Q: The target is a type II toxin-antitoxin system PemK/MazF family toxin from Flammeovirga yaeyamensis: MLKKYQMYWVDLTPQNNKKNEMTGKERPCVIFENDLILNANGNTVCYAIPITTKVTGNTILGVQLSKLVTGLPQDSEIVLTQMRVISKDRLRDFIISLPKEKQNELDKKMKFMLDI

The starting nanobody, numbered sequentially along its chain, is: QVQLQESGGGLVQAGGSLRLSCAASEHTDNINFVGWFRQAPGKEREFVAAISWNGVMTYYADSVKGRFTISRDNAKRTQYLQMSSLKPEDTAVYYCAARLELIRSTSEEDYDYWGQGTQVTVSS

The predicted pose of the binder on its target:
């Protein structure tokens, strides 16, 4: 069962390169979607927000993540403006669930970005 | 700017073992992955193995799984490719490569820095 605020490696490989595992491009993403919609029967997609290590350090629309928290090789940033729809069958390894403080920060910045 | 230097290539008989090393220069870039590619005469360069900069995550081409092991010494900024059960088809120039993006990829165009290569020759 998928949950909002979970981080996964996501396979962004173009469709024609799926004959071998790990032959494509995988990027960490945070699932950002209501759990009921996320797990609704027949729903094959979810909203996810990519993570980058090209941190800007000072952005209204970025959430900073320590490598000590994520286990990723470098400090990273959730890039809210890059939120996208992905197929659930592109989800790969689980990384972490965001700590509560980061969940709250992400919510506030998403509300700001969407003007709601 | 990262400079990568391979070493440990050479001639080895089939069934033998060889360890390649790749040292990265001191740098300010945020490297996320380091890995190895190889190119045999007349063939395209192909992915062999990669390891995350913190040494936690590894991934391999199917053709080398179970025979090759990638590892890393973070203090020395050095990764190693331990090659075992070598076959003549493993003969190639082996290239060390580094990736700045937080993207796991097996495609050579996604790697940002490259070493000059080291020859591995496996005789029958």
């Amino acid at each position: 069962m998928l949950k909002k605020y979970q981080m996964y490696w996501v396979d962004l490989t173009p469709q024609n390169n799926k004959k071998n595992e790990m032959t494509g491009k995988e990027r960490p993403c945070v699932i950002f979607e209501n759990d009921l919609i996320l797990n609704a029967n027949g729903n094959t997609v979810c909203y996810a927000i990519p993570i980058t290590t090209k941190v800007t350090g000072n952005t209204i629309l970025g959430v900073q993540l320590s490598k000590l928290v994520t286990g990723l090789p470098q400090d990273s940033e959730i890039v809210l403006t890059q939120m996208r729809v992905i197929s659930k069958d592109r989800l790969r390894d689980f990384i972490i669930s965001l700590p509560k403080e980061k969940q709250n920060e992400l919510d506030k910045k998403m509300k700001f970005m969407l003007d709601i | 700017q990262v400079q990568l230097q391979e070493s440990g290539g050479g001639l080895v008989q089939a069934g033998g073992s060889l360890r390649l090393s790749c040292a990265a220069s001191e740098h300010t870039d945020n490297i996320n992955f380091v890995g190895w590619f190889r190119q045999a005469p007349g063939k395209e360069r192909e992915f062999v193995a990669a390891i995350s900069w913190n040494g936690v995550m590894t991934y391999y081409a199917d053709s080398v799984k179970g025979r090759f092991t990638i590892s890393r010494d973070n203090a020395k900024r050095t990764q190693y490719l331990q090659m075992s059960s070598l076959k003549p088809e493993d003969t190639a120039v082996y290239y060390c490569a580094a990736r700045l993006e937080l993207i796991r990829s097996t495609s050579e165009e996604d790697y940002d820095y490259w070493g000059q290569g080291t020859q591995v020759t496996v005789s029958s």

A: The structures, and every verdict on whether a mutation strengthens, weakens or preserves binding, are computed rather than measured.

Q: What happens with Ile103 to Ser and Ser107 to Arg, in the binder's CDR3?

A: The mutant scores above the start, and both mutations are kept. Ile103 lies against target Lys25 and Arg27, while the smaller serine retains the Arg27 contact. Neither residue at 107 holds a steady contact. Elsewhere, binder Asn54 and Met57 gain contacts along target Gly71 and Leu72, while contacts with target Thr53 and Lys54 are lost. Neither mutation alone can be credited.

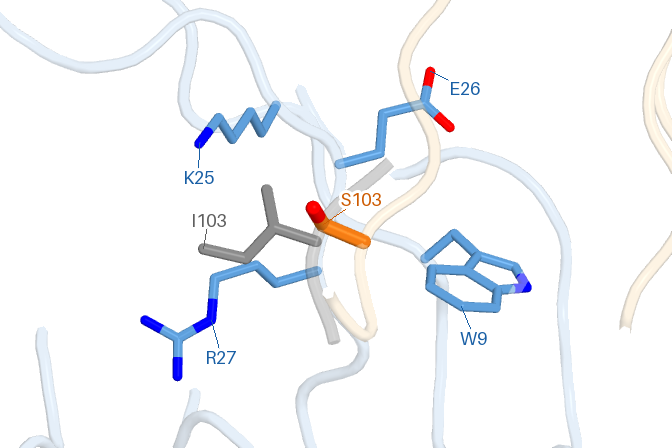
Ile103 to Ser, with the old side chain gray, the new one orange, and target Trp9, Lys25, Glu26 and Arg27 blue. Throughout, dashed lines are the polar contacts of just the one model drawn; a bond that most other predictions lack is treated as absent in the text.

Q: And Val56 to Ile in CDR2, with Arg104 to His in CDR3?

A: Predicted affinity is far lower than for the best design so far, and no reliable pose emerges. Val56 only grazes target Gly71. Arg104, however, rests on target Trp9, pairs backbones with Glu26 and forms salt bridges with Glu26 and Asp93. A shorter, mostly neutral histidine probably cannot replace it, though its effect is not isolated.

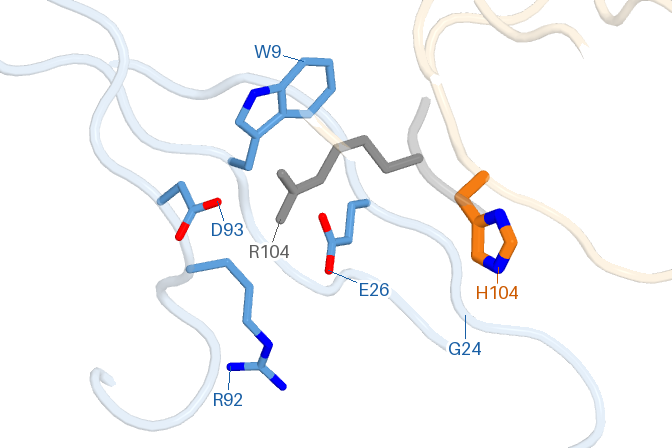
Arg104 to His, near target Trp9, Glu26 and Asp93.

Q: What about Asn54 to Asp in CDR2, with Arg104 to Gly?

A: It scores far below the best design so far and cannot be placed with confidence. Asn54 hydrogen-bonds to the backbone of target Gly71 and Leu72. Aspartate lacks its donor group, and glycine removes the salt-bridging side chain, so either could contribute.

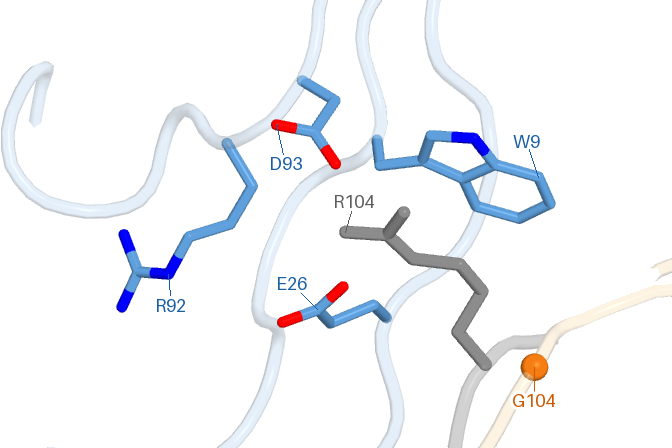
Arg104 to Gly, overlaid on the earlier pose beside target Trp9, Glu26 and Asp93.

Q: How does Glu108 to Pro in CDR3 fare?

A: Predicted affinity is higher, making this the best design so far. Neither residue steadily contacts the target, and binder Glu101 loses a salt bridge with target Lys25, so contacts do not explain the gain. Proline may stiffen the loop.

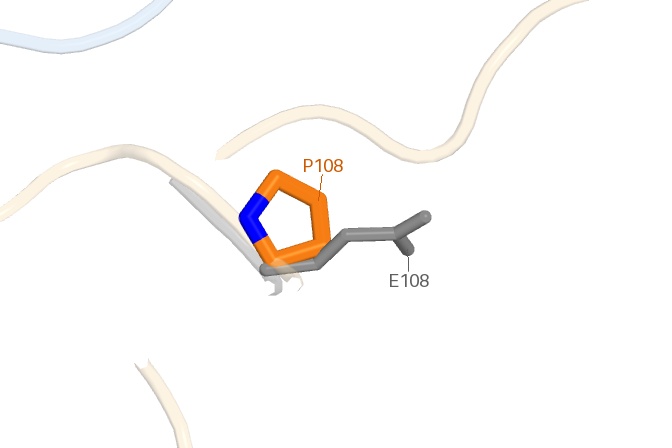
Glu108 to Pro, with no target residue close enough to show.

Q: And Arg104 to Asn alone?

A: This scores far below the best design so far, with no dependable pose, isolating the importance of Arg104. Short, neutral asparagine presumably lacks the reach to cover target Trp9 and the charge to pair with Glu26 and Asp93.

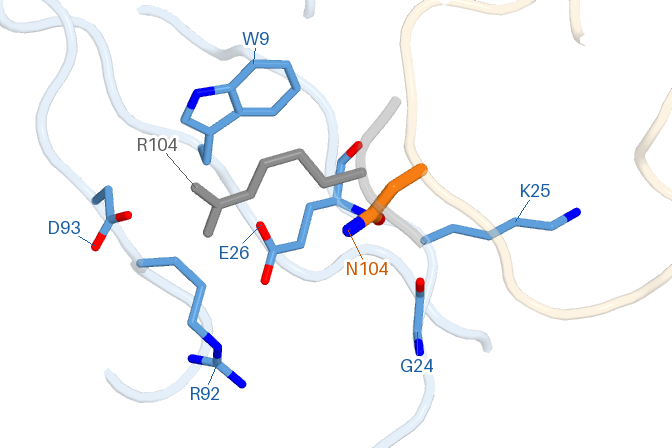
Arg104 to Asn, beside target Trp9, Glu26 and Asp93.

Q: What do Leu102 to Gln and Arg104 to Tyr do in CDR3?

A: Predicted affinity is far lower, and the pose is uncertain. Leu102 nestles among target Pro28, Thr53, Leu72 and Pro73, a largely nonpolar patch that probably suits glutamine poorly. Tyrosine also gives up the positive charge at 104, so the causes cannot be separated.

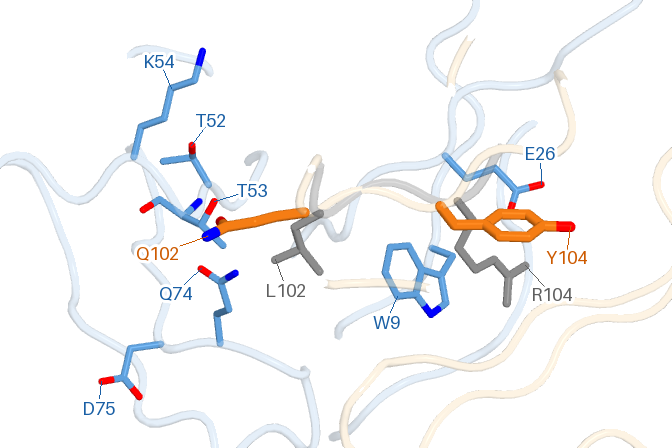
Leu102 to Gln and Arg104 to Tyr, overlaid on the earlier pose near target Trp9, Glu26, Thr53 and Gln74.

Q: What about Val56 to Ser?

A: It scores below the best design so far. Serine replaces valine's light touch on target Gly71 with a hydrogen bond to that residue's backbone, so contacts do not explain the loss. A new hydrogen bond need not repay the cost of displacing water.

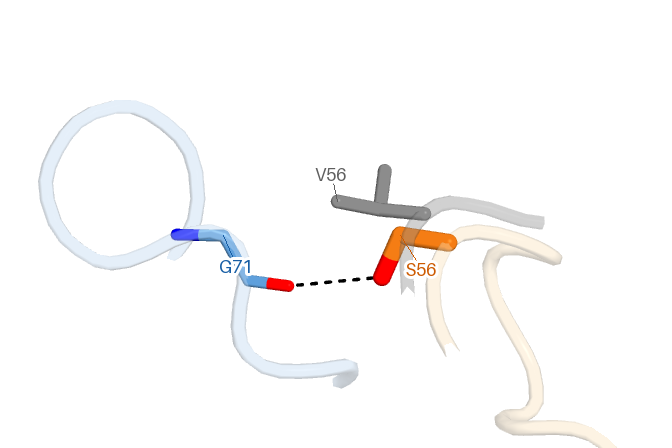
Val56 to Ser, beside target Gly71.

Q: And Asn32 to Thr in CDR1, with Arg104 to Ser?

A: The mutant scores far below the best design so far and has no trustworthy pose. Asn32 sits against target Pro73 and Gln74, but losing the Arg104 salt bridges could explain the drop, leaving threonine's effect unknown.

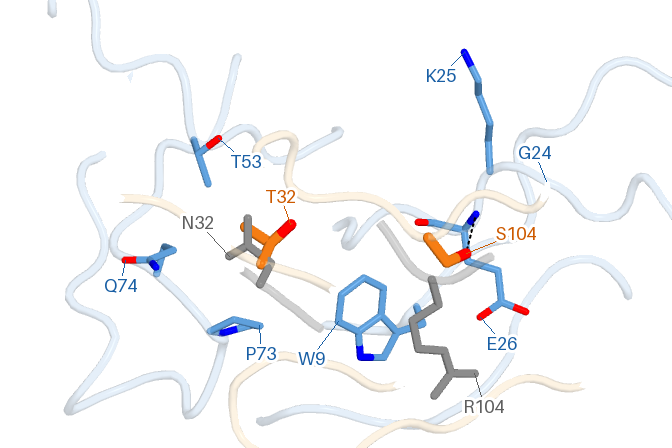
Asn32 to Thr and Arg104 to Ser, with target Trp9, Glu26, Pro73 and Gln74.

Q: How does Thr106 to Leu in CDR3 compare?

A: Its predicted affinity is lower. Threonine brushes target Met22, Thr23 and Gly24, while leucine makes no lasting contact. A small polar side chain may suit this edge better than a hydrophobic one without a partner.

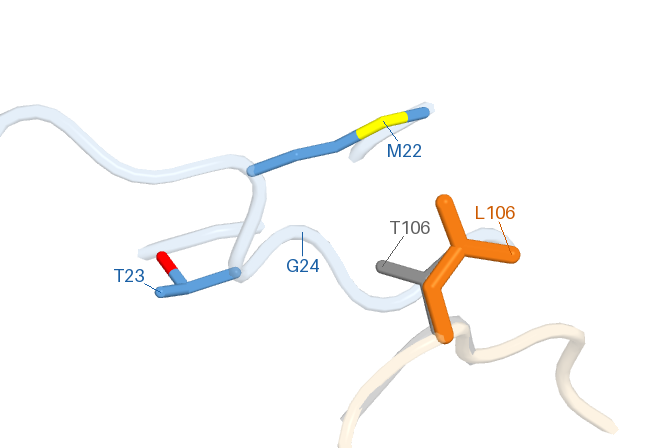
Thr106 to Leu, near target Met22, Thr23 and Gly24.

Q: What about Phe33 to Leu in CDR1?

A: It scores far below the best design so far, without a reliable pose. Phe33 lies against target Trp9. Leucine is also hydrophobic, which suggests that the aromatic ring's size and flat shape matter.

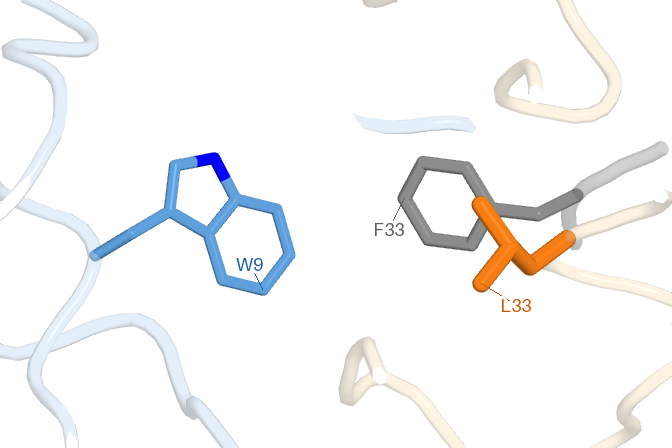
Phe33 to Leu, beside target Trp9.

Q: And Asn32 to Ala?

A: Predicted affinity is far higher, and the mutation is carried forward. Asparagine presses against target Pro73 and Gln74, whereas alanine only skims them, and binder Leu100 gains a backbone hydrogen bond to target Gln74. Trimming the side chain may let CDR3 settle against this target loop.

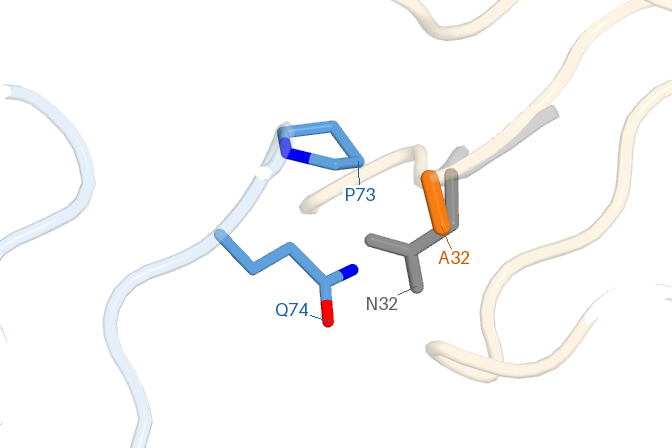
Asn32 to Ala, beside target Pro73 and Gln74.

Q: What does Thr58 to Ser do in CDR2?

A: Predicted affinity is essentially unchanged, and Thr58 stays. Neither residue steadily contacts the target, so the lost methyl group seems unimportant.

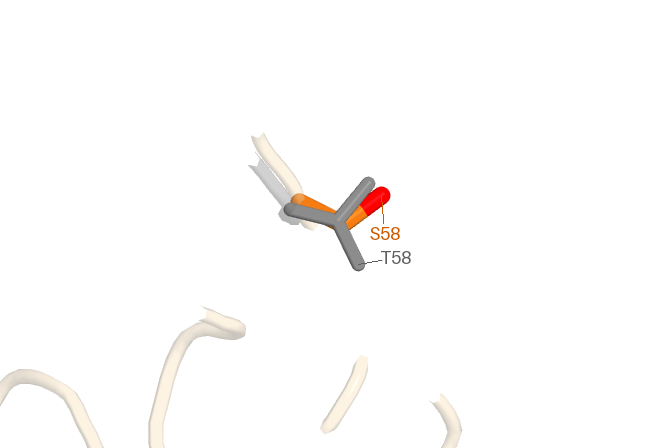
Thr58 to Ser, with no target residue near enough to draw.

Q: What if Arg107 goes back to Ser?

A: The mutant scores about level with the best design so far, so Arg107 stays. Arginine sits near the like charge of target Lys25, while serine hydrogen-bonds to target Thr23, to no clear benefit. This hints that Ser103 drove the earlier paired gain, although the design has since changed.

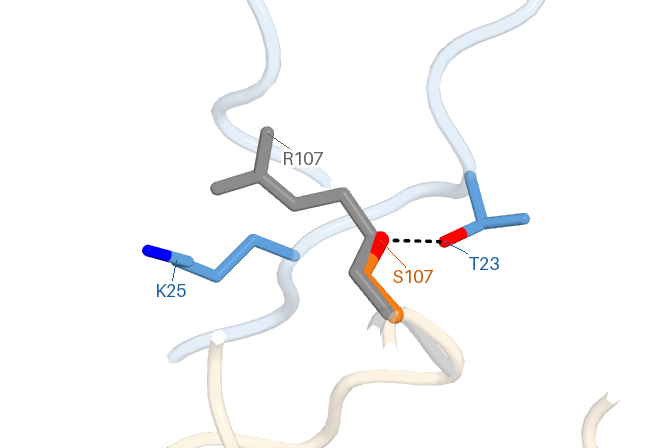
Arg107 to Ser, near target Thr23 and Lys25.

Q: And Val56 to Leu with Arg104 to Tyr?

A: Predicted affinity is far lower, with no convincing placement. Val56 hardly reaches target Gly71, so the likelier cause is losing arginine's pairing with target Glu26 and Asp93.

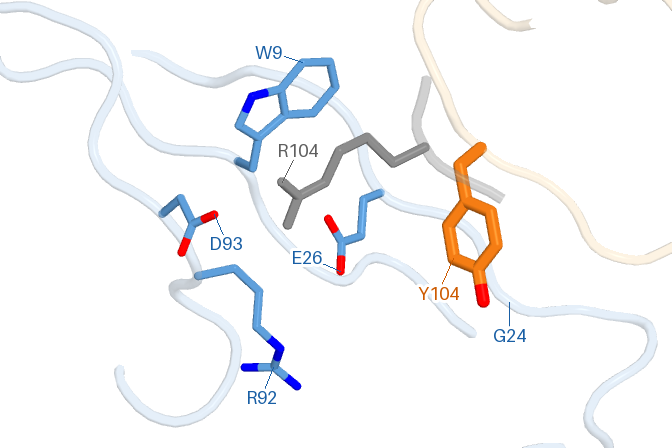
Arg104 to Tyr, beside target Trp9, Glu26 and Asp93.

Q: How about Arg104 to Tyr with Arg107 to Leu?

A: It scores far below the best design so far, and the pose is unresolved. Removing the positive charge near target Lys25 apparently cannot offset losing the Arg104 salt bridges.

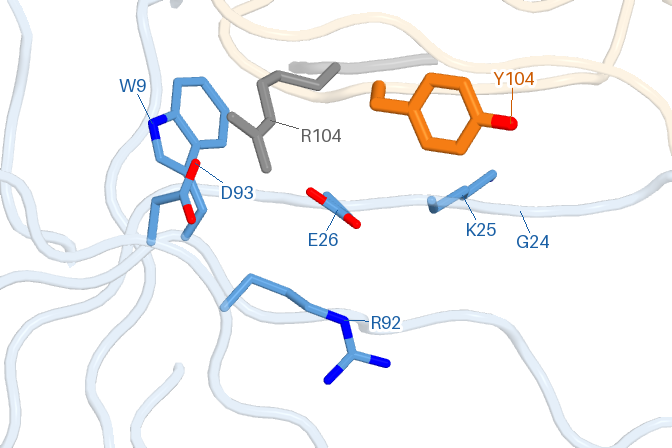
Arg104 to Tyr, with target Trp9, Lys25, Glu26 and Asp93.

Q: What does Leu102 to Lys do?

A: Predicted affinity is far lower, and no dependable pose is found. Leucine fits against target Pro28, Thr53, Leu72, Pro73 and Gln74, where burying lysine's charge would probably be costly.

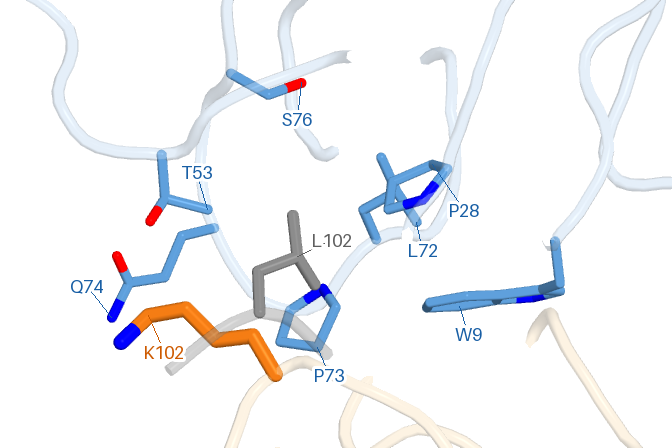
Leu102 to Lys, among target Pro28, Thr53, Leu72, Pro73 and Gln74.

Q: And Ser103 to Arg?

A: It scores below the best design so far. Serine lightly touches target Trp9, Glu26 and Arg27, whereas arginine lies against Arg27, bringing positive charges together. That repulsion may outweigh a new contact between binder Leu102 and target Trp9.

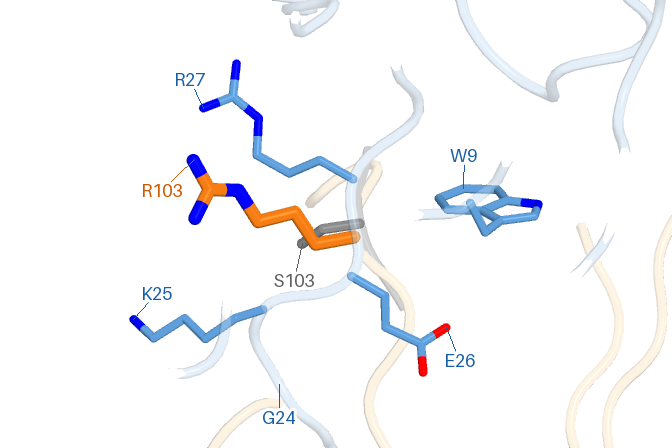
Ser103 to Arg, near target Trp9, Glu26 and Arg27.

Q: Which design is best overall?

A: The one combining Asn32 to Ala, Ile103 to Ser, Ser107 to Arg and Glu108 to Pro. It scores far above the start and has a confidently predicted interface: QVQLQESGGGLVQAGGSLRLSCAASEHTDNIAFVGWFRQAPGKEREFVAAISWNGVMTYYADSVKGRFTISRDNAKRTQYLQMSSLKPEDTAVYYCAARLELSRSTRPEDYDYWGQGTQVTVSS

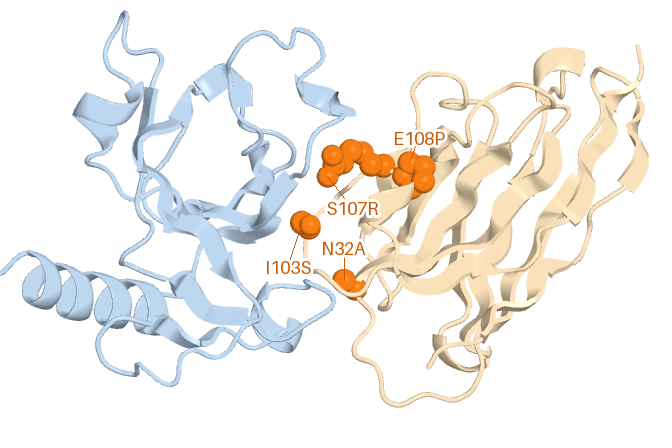
The final complex, with the target pale blue, the binder pale orange and the mutated side chains as orange spheres.

Q: What does this target want from a binder?

A: The predictions favor a long, positive Arg104 reaching target Glu26 and Asp93, an aromatic Phe33 against target Trp9, and a nonpolar Leu102 in the patch around target Pro28 and Leu72. Binder Asn54 and Met57 also contact the target loop around Gly71, and binder Asp110 pairs with target Lys25, though their individual contributions are untested.

Around this core, the predictions favor alanine at binder position 32, proline at 108 and probably a small residue at 103, while serine is tolerated at 58 and 107. They argue against replacing Arg104, removing the ring at 33, adding positive charge at 102 or 103, and putting serine at 56 or leucine at 106.